A protein surface that mixes charged and aromatic side chains poses an awkward chemical problem. Charged groups give up water reluctantly and need partners when buried, while rings offer flat faces that a binder must match in shape. The site studied here, on the protein ParB from Escherichia coli, presented both, with arginines, carboxylates and aromatic rings spread over loops, strands and helix.

Target sequence: ELRGEVVRIIDGDTIDVLVDKQPVRVRLVDIDAPEKRQAFGERARQALAGMVFRRHVLVDEKDTDRYGRTLGTVWVNMELASRPPQPRNVNAAMVHQGMAWAYRFHGRAADPEMLRLEQEARGKRVGLWSDPHAVEPWKWRRESNNRRDEG

Starting design, a helical minibinder of 93 residues: MSRSEMRRRIVSLAAEAVRALARGDEAEARRYLAEVAELALRVFRDRDEEPDALNEAYERVLREDPGFSEEVLSAAIDRLAELLREELRRRLQ

Computed backbone of the complex, before any changes:
């Protein structure tokens, strides 16, 4: 596990955490936020910033990708477990507030709980789900790449 | 070969590998995978690009080969992702 202050919000599912004076890039595992230039991307980034920016977080590491990024679950209020506010799973909160999708690979969610939270957000039409034309980030990335590659 | 051409070839080769795995021919899938890994090391720069390409390959096979069940294709693409990770690790030493 890693602990440190969040010093930068890259987008709705990527942050930099300062650990021993070194920034560590953390990707929030099991979720997929709209891309920076995608519709709702800035709102997702701002929602994540509101939860974690300049706060001390715990990162429950799941893996490191081949690009050197930490993949994990981000928690706030872990150092305050004996007093309010209660510990909060930031990855889950992003999905439940309609700020990110449950991450999918070949149509299957990586985490059933994230899928359940997404379904609740969809039912309540919050965040992303207030827009009937929401597009999965990976499909948006594919279409954006195709346009650039044609040029 | 441009970056976009290499990515399109990755998707095409991955689709062929998925088809081979769906037929139970892992040796054939590995032959496609060797070139996929080589191109991926040159092309992909982001955590999401590899699974994005595999998703695209999966959707292509699902659309083009309706004789395969989703269960079979899901198993095939999971196996392909596993094999690709092994091959990339081997090449990065």
């Amino acid at each position: 596990e890693l602990r440190g202050e969040v010093v930068r919000i890259i987008d709705g599912d990527t942050i930099d955490v300062l650990v021993d004076k070194q920034p560590v890039r953390v990707r929030l595992v099991d979720i997929d936020a709209p891309e920076k230039r995608q519709a709702f991307g800035e709102r997702a980034r701002q929602a994540l910033a509101g939860m974690v920016f300049r706060r001390h977080v715990l990162v429950d590491e799941k893996d490191t990708d081949r690009y050197g990024r930490t993949l994990g679950t981000v928690w706030v209020n872990m150092e305050l477990a004996s007093r309010p506010p209660q510990p909060r799973n930031v990855n889950a909160a992003m999905v439940h507030q309609g700020m990110a999708w449950a991450y999918r690979f070949h149509g299957r969610a990586a985490d059933p709980e994230m899928l359940r939270l997404e379904q609740e957000a969809r039912g309540k039409r919050v965040g992303l789900w207030s827009d009937p034309h929401a597009v999965e980030p990976w499909k948006w990335r594919r279409e954006s790449n195709n346009r650039r590659d044609e040029g | 070969m441009s970056r976009s051409e290499m990515r399109r070839r990755i998707v095409s080769l991955a689709a062929e590998a998925v088809r081979a795995l769906a037929r139970g021919d892992e040796a054939e899938a590995r032959r496609y995978l060797a070139e996929v890994a080589e191109l991926a090391l040159r092309v992909f720069r982001d955590r999401d690009e590899e699974p994005d390409a595999l998703n695209e390959a999966y959707e292509r096979v699902l659309r083009e080969d309706p004789g395969f069940s989703e269960e079979v294709l899901s198993a095939a693409i999971d196996r392909l992702a596993e094999l690709l990770r092994e091959e990339l690790r081997r090449r990065l030493q």

All structures and outcomes below were computed from models of the binding interface, and none was measured. Each round mutated the parent sequence, meaning the best design up to that point, and was judged against it. Residues belong to the binder unless assigned to ParB or the target.

## Round 1: position 78

With p.Asp78Phe, predicted affinity decreased sharply. Asp78, in helix 4, had rested against target His106 and hydrogen-bonded to it. Phenylalanine is larger and lacks the oxygens for that bond, but the mutant could not be placed reliably on ParB, so the cause of the loss remained uncertain. The parent sequence kept Asp78.

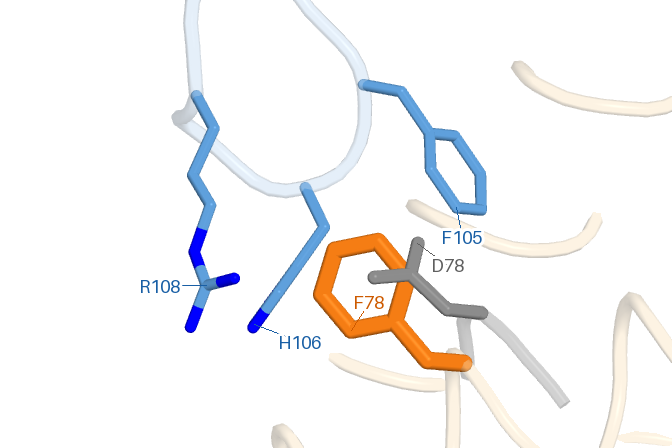
Close-up of p.Asp78Phe with target Phe105, His106 and Arg108, showing the old side chain in gray, the new one in orange and target residues in blue. In every panel, a dashed line is a polar contact in that particular model; some don't hold up in repeat predictions, and the text doesn't count them.

## Round 2: positions 45 and 92

Together, p.Arg45Gly and p.Leu92Glu left predicted affinity about the same. Loop position 45 only grazed target Tyr67 with either residue. In helix 4, Glu92 formed a salt bridge with target Arg66, where leucine had made no lasting contact. However, Glu50 lost its own bridge to that arginine, which may have offset the gain. The pair was not kept.

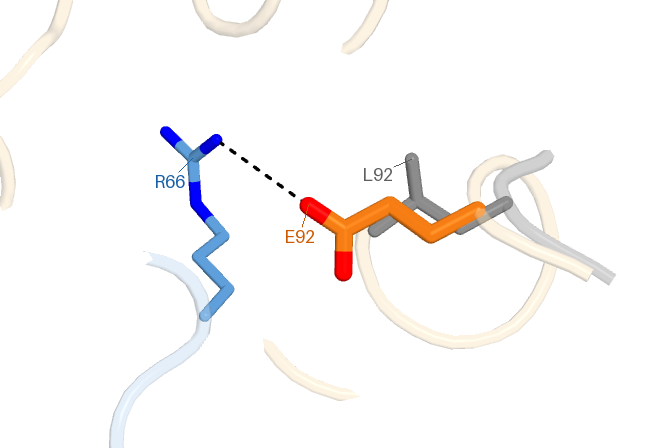
The mutation p.Leu92Glu with target Arg66.

## Round 3: position 55

The mutation p.Asn55Ala was predicted to be harmless. In helix 3, Asn55 had touched target Phe105 and Trp138 and hydrogen-bonded to the backbone of target His106. Alanine retained only the Phe105 contact. The amide may have contributed little net energy, as often happens when a hydrogen bond merely replaces one to water. With nothing gained, Asn55 stayed.

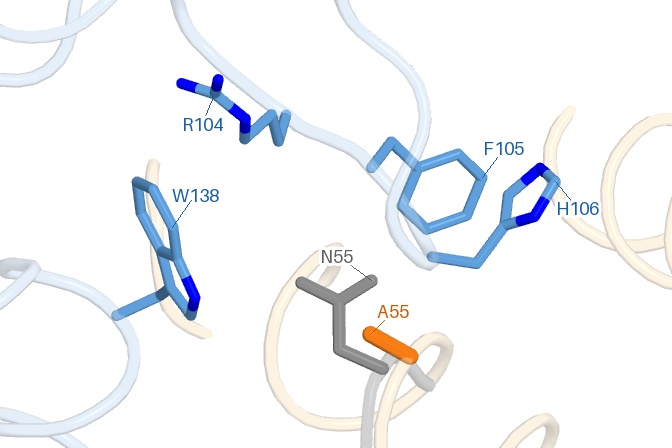
The mutation p.Asn55Ala with target Arg104, Phe105, His106 and Trp138.

## Round 4: position 92

On its own, p.Leu92Glu slightly increased predicted affinity. Leu92 had found no steady partner on ParB, whereas glutamate lay against target Arg66 and paired with its positive guanidinium group. No other contact changed, so the new salt bridge was the likely source of this small benefit. Glu92 entered the parent sequence.

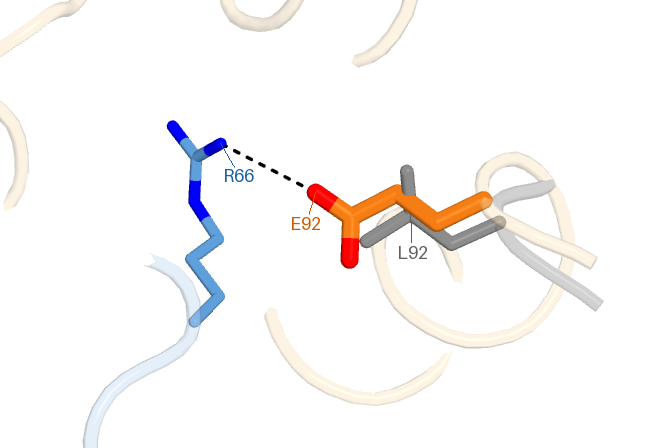
Target Arg66 shown with the binder mutation p.Leu92Glu.

## Round 5: positions 46 and 58

Combining p.Asp46Trp with p.Tyr58His was computed to be highly unfavorable. Loop residue Asp46 had lightly brushed target Tyr67 and Arg69, while Tyr58 in helix 3 had leaned on target His106. The mutant yielded no trustworthy model of the complex, leaving no contacts to interpret and no way to divide the blame. Both mutations were discarded.

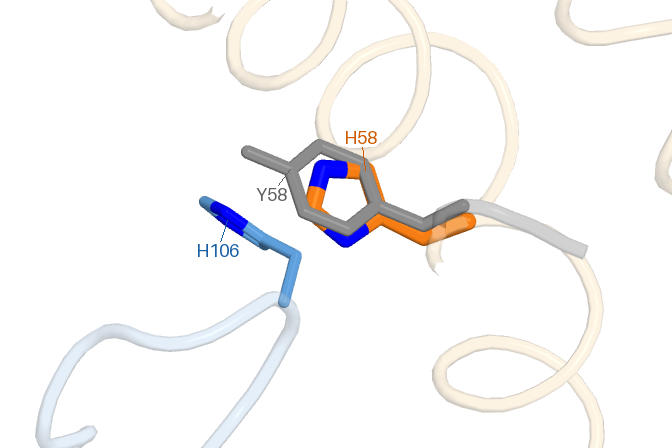
Close-up of p.Tyr58His with target His106.

## Round 6: positions 46 and 58 again

With p.Asp46Ser and p.Tyr58Trp, the modelled interface deteriorated. Ser46 made a backbone hydrogen bond with target Tyr67, and Trp58 met target His106 as tyrosine had. Elsewhere, Glu50 lost its salt bridge to target Arg66, and Asp52 parted from target Trp138. Those losses along helix 3 may have mattered, though either mutation could have caused them. The parent sequence stood.

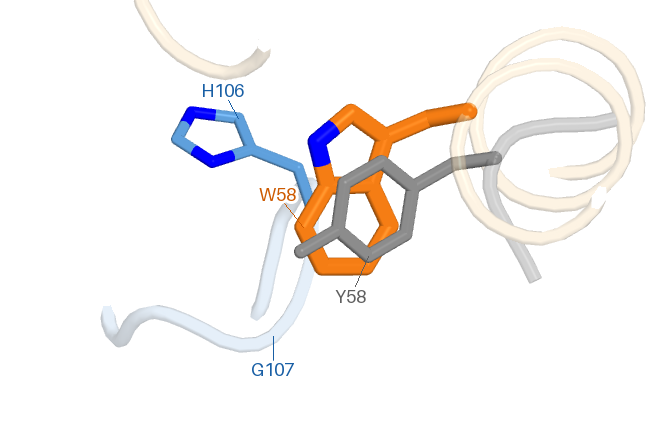
The mutation p.Tyr58Trp with target His106 and Gly107.

## Round 7: positions 46 and 51

With p.Asp46Ser and p.Pro51Asp, the modelled interface improved. Ser46, like the aspartate before it, only skimmed target Tyr67 and Arg69. In helix 3, Asp51 preserved proline's contact with target Phe105 and also reached target Tyr103, touching it and forming a hydrogen bond. Arg47 gained a salt bridge to target Asp63, and Glu50 a hydrogen bond to target Tyr67.

A carboxylate readily accepts a hydrogen bond from a tyrosine hydroxyl, which proline's side chain cannot do. That made Asp51 a plausible contributor, although it was never tested alone. Both mutations were carried forward.

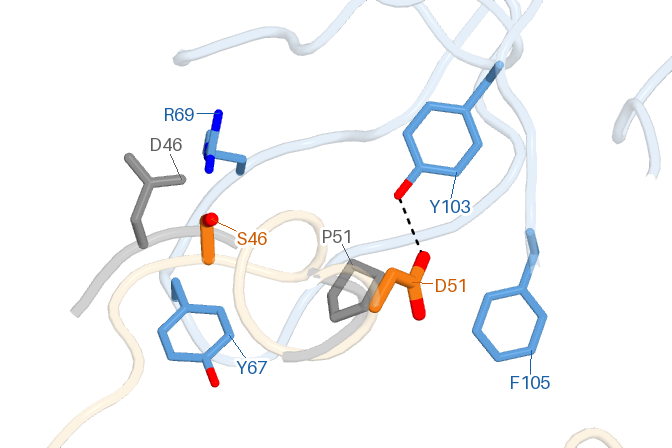
The mutations p.Pro51Asp and p.Asp46Ser with target Tyr67, Arg69, Tyr103 and Phe105.

## Round 8: positions 58 and 92

The pair p.Tyr58Trp and p.Glu92Arg was computed to be roughly neutral. Trp58 maintained the contact with target His106. Reversing the charge at position 92 removed the salt bridge to target Arg66, and Arg92 found no regular partner. Tolerance of that loss fitted the idea that the bridge was worth only a little. Neither mutation was adopted.

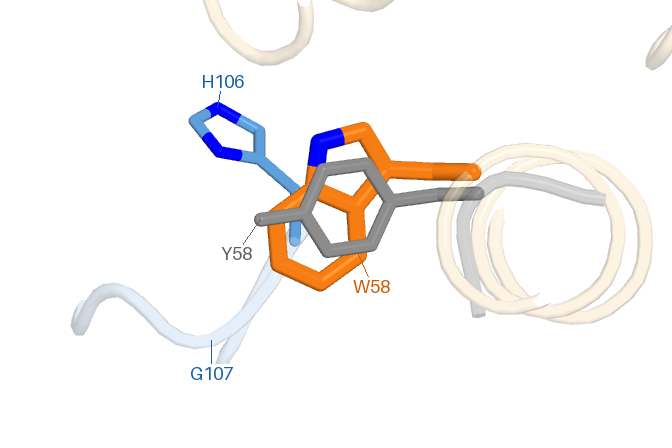
Target His106 and Gly107 shown with the binder mutation p.Tyr58Trp.

## Round 9: positions 4 and 58

After p.Ser4Asp and p.Tyr58Ser, predicted affinity hardly moved. In helix 1, previously unengaged position 4 now hydrogen-bonded to the backbone of target Glu150, at the price of bringing negative charges together. Ser58 replaced ring packing with a hydrogen bond to target His106, which also gained a bond from Glu70 but lost those from Ser74 and Asp78. The histidine seemed able to exchange partners at little cost. The parent sequence was retained.

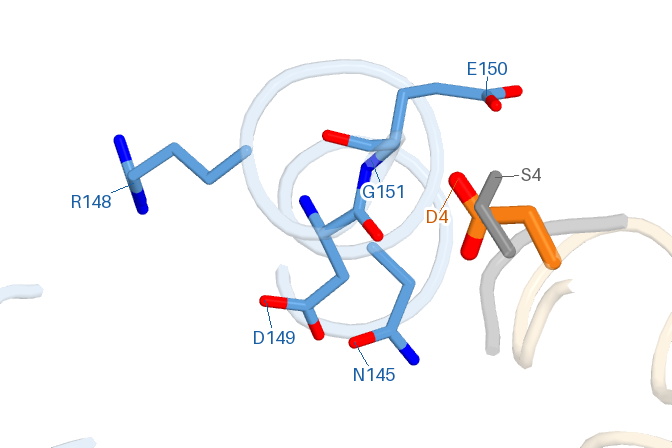
Close-up of p.Ser4Asp with target Asn145, Arg148, Asp149, Glu150 and Gly151.

## Round 10: positions 3 and 74

Introducing p.Arg3Leu and p.Ser74Thr was predicted to be harmless. Position 3 traded a glancing approach to target Asn145 for packing against target Asp149. In helix 4, threonine, with its extra methyl group, rested on target His106 where serine had hydrogen-bonded. These exchanges were apparently minor or mutually compensating, and neither was kept.

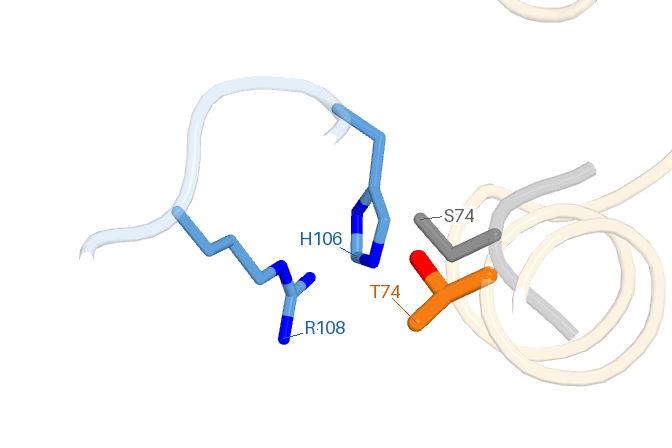
The mutation p.Ser74Thr with target His106 and Arg108.

## Round 11: position 2

The single mutation p.Ser2Asp left the modelled interface about as good as before. Neither residue at this position in the amino-terminal loop held a persistent contact with ParB. An added charge without a partner would be expected to do little, even near an arginine-rich surface. Ser2 remained.

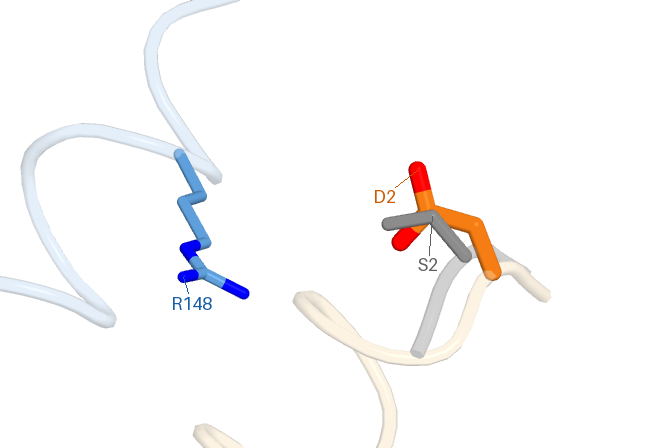
Close-up of p.Ser2Asp with target Arg148.

## Round 12: positions 44 and 51

When p.Phe44Trp accompanied p.Asp51Glu, predicted affinity decreased. Loop residue Trp44 settled against target Tyr67, which phenylalanine had only brushed. Glu51 kept the hydrogen bond to target Tyr103 and the packing against target Tyr103 and Phe105, while Arg47 lost its salt bridge to target Asp63. The mutated residues' own contacts did not explain the decline, though either larger side chain might have shifted the fit. Both were rejected.

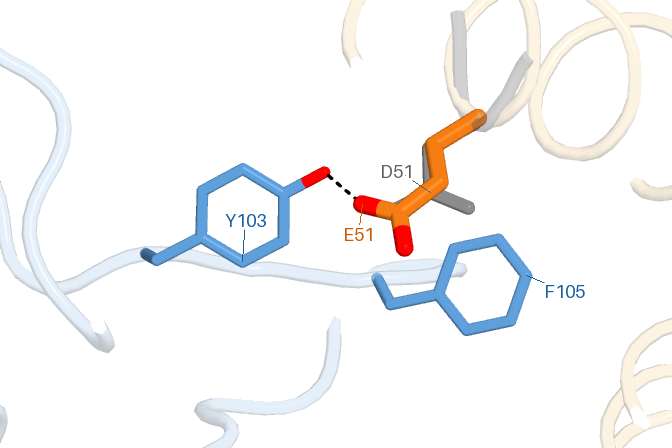
The mutation p.Asp51Glu with target Tyr103 and Phe105.

## Round 13: positions 4 and 51

The combination of p.Ser4Glu and p.Asp51Trp was predicted to be harmful. Glu4 brought its negative charge against target Asp149, where serine had made no consistent contact. Trp51 still touched target Tyr103 and Phe105 but gave up the hydrogen bond to the tyrosine. Repulsion, added bulk and the missing bond were all possible causes, and the parent sequence went on unchanged.

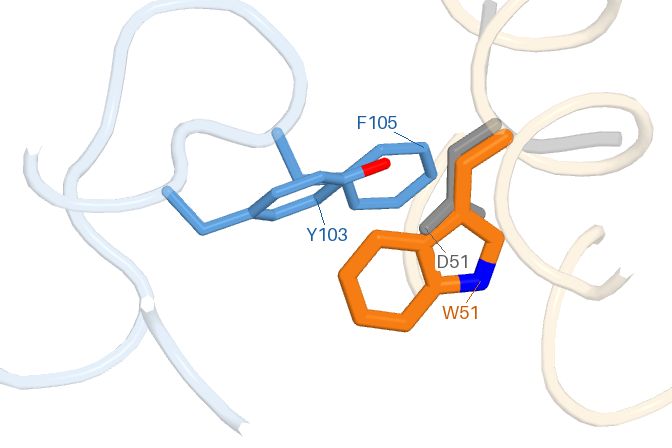
The mutation p.Asp51Trp with target Tyr103 and Phe105.

## Round 14: positions 50 and 58

Pairing p.Glu50Asp with p.Tyr58Trp was computed to be unfavorable. In helix 3, the shorter Asp50 kept the hydrogen bond to target Tyr67 but no longer packed against it. It also formed a salt bridge with target Arg66, while Glu92 lost its hold on that residue, suggesting competition for the arginine. Trp58 again lay against target His106, and its share in the outcome could not be separated. Neither mutation was retained.

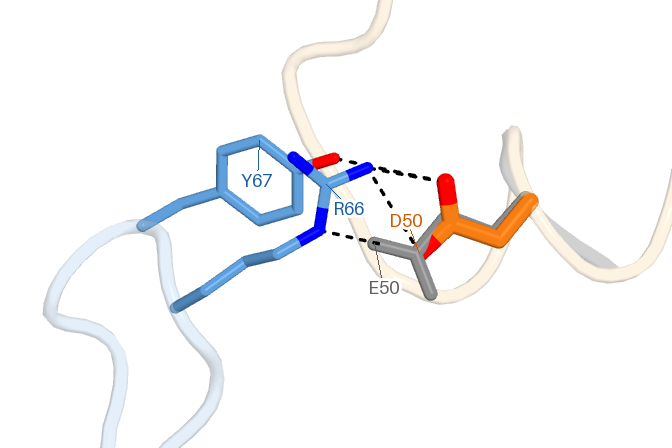
Close-up of p.Glu50Asp with target Arg66 and Tyr67.

## Round 15: position 8

With p.Arg8Gln, predicted affinity was essentially unchanged. Neither arginine nor glutamine at this helix 1 position engaged ParB steadily, so removing the positive charge presumably cost no useful interaction. The parent sequence kept Arg8.

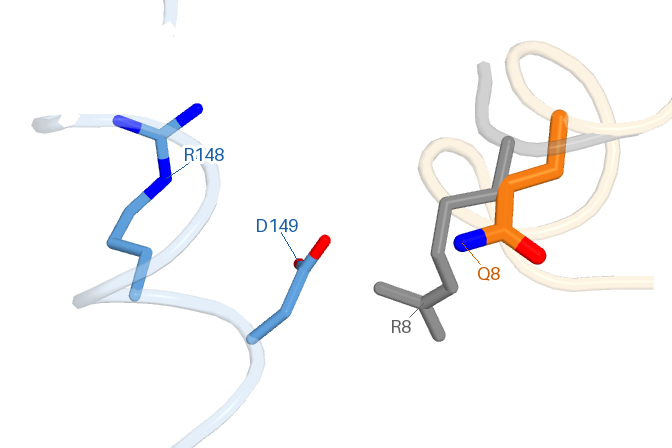
The mutation p.Arg8Gln with target Arg148 and Asp149.

## Round 16: positions 18 and 45

The pair p.Val18Ile and p.Arg45Gly was predicted to be helpful. Position 18 in helix 1 had no stable target contact before or after, and position 45 still only grazed target Tyr67, so the contacts offered no explanation. Isoleucine might have altered packing within the binder, or glycine might have eased the loop's geometry. Gly45 had brought no evident benefit in round 2, however, and neither mutation was tested alone. Both joined the parent sequence.

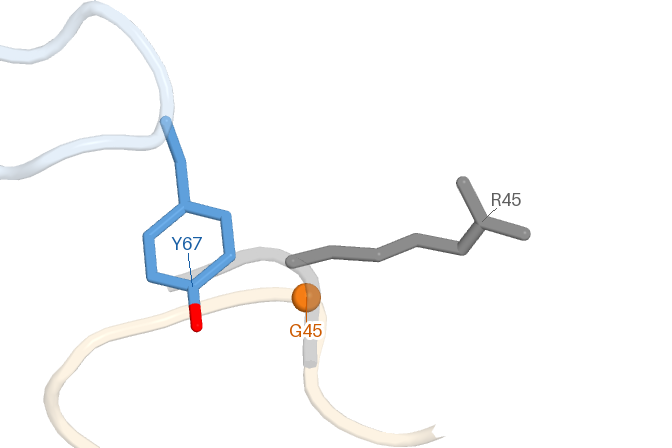
Close-up of p.Arg45Gly with target Tyr67.

## Round 17: positions 3 and 44

Following p.Arg3His and p.Phe44Tyr, the modelled interface was neither clearly better nor worse. His3 lost arginine's faint contacts with target Asn145 and Asp149, and Tyr44 skimmed target Tyr67 just as phenylalanine had. Both positions lay at the margin of the interface, which probably explained the tolerance. The mutations were set aside.

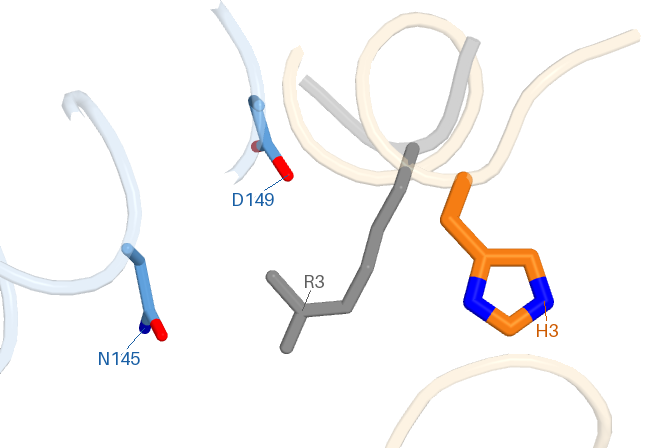
The mutation p.Arg3His with target Asn145 and Asp149.

## Round 18: positions 4 and 78

Together, p.Ser4Asn and p.Asp78Trp were computed to be about neutral. Asn4 touched and hydrogen-bonded to target Asp149, much as Ser4 did in this parent sequence. Trp78 gave up the hydrogen bond to target His106 but spread against target Phe105 and His106, perhaps compensating through ring contacts. Neither bulk nor loss of that bond therefore seemed enough to explain round 1, although the surrounding sequence had since changed. The pair was not adopted.

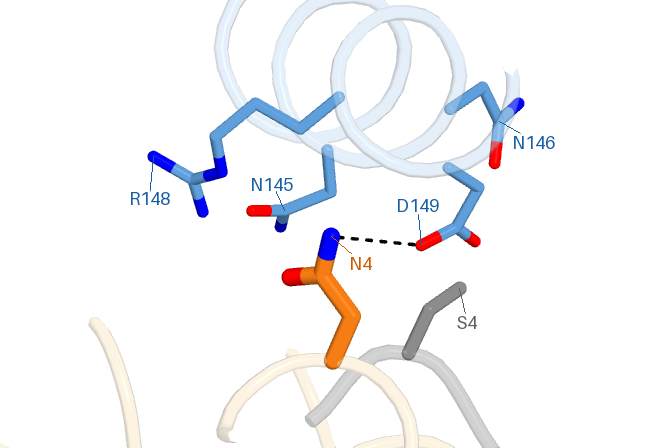
Close-up of p.Ser4Asn with target Asn145, Asn146, Arg148 and Asp149.

## The resulting design

The best design was the parent sequence established in round 16. It carried p.Val18Ile, p.Arg45Gly, p.Asp46Ser, p.Pro51Asp and p.Leu92Glu, and its confidently modelled interface was greatly improved over the start.

Final sequence: MSRSEMRRRIVSLAAEAIRALARGDEAEARRYLAEVAELALRVFGSRDEEDDALNEAYERVLREDPGFSEEVLSAAIDRLAELLREELRRREQ

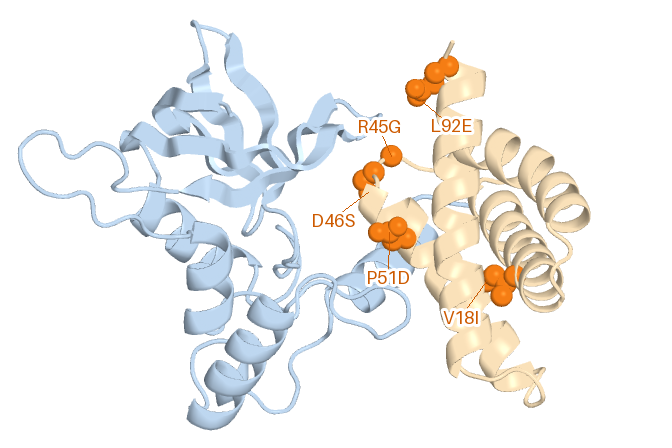
The whole final complex, with the target in pale blue, the binder in pale orange and side chains that differ from the start as orange spheres.

## What the predictions favored

The predictions favored an acidic helix 3 facing ParB's arginines and tyrosines. Asp48 formed salt bridges with target Arg27 and Arg141, despite lying near target Asp32 and Glu35. Asp52 also paired with target Arg141, and Glu56 with target Arg142. Glu50 and Asp51 hydrogen-bonded to target Tyr67 and Tyr103, respectively. In helix 4, Leu88 rested on target Arg66, and a glutamate at position 92 added a slight predicted benefit.

The target's Phe105 and His106 drew a different set of partners. Nonpolar Leu54, Ile77 and Ala81 lined the phenylalanine, while Asn55, Tyr58, Ser74 and Asp78 supplied hydrogen bonds or packing around the histidine. Each of the latter group could be replaced in at least one variant without clear loss, as could several residues near the amino terminus.

The changes to avoid were phenylalanine at position 78 and the combination of Trp46 with His58. Designs with glutamate or tryptophan at position 51, or aspartate at 50, also fared worse, and no design with Trp58 improved. Since those mutations always came with another, the preference was tentative, but the predictions pointed to a glutamate at position 50 and a short, hydrogen-bonding carboxylate at 51.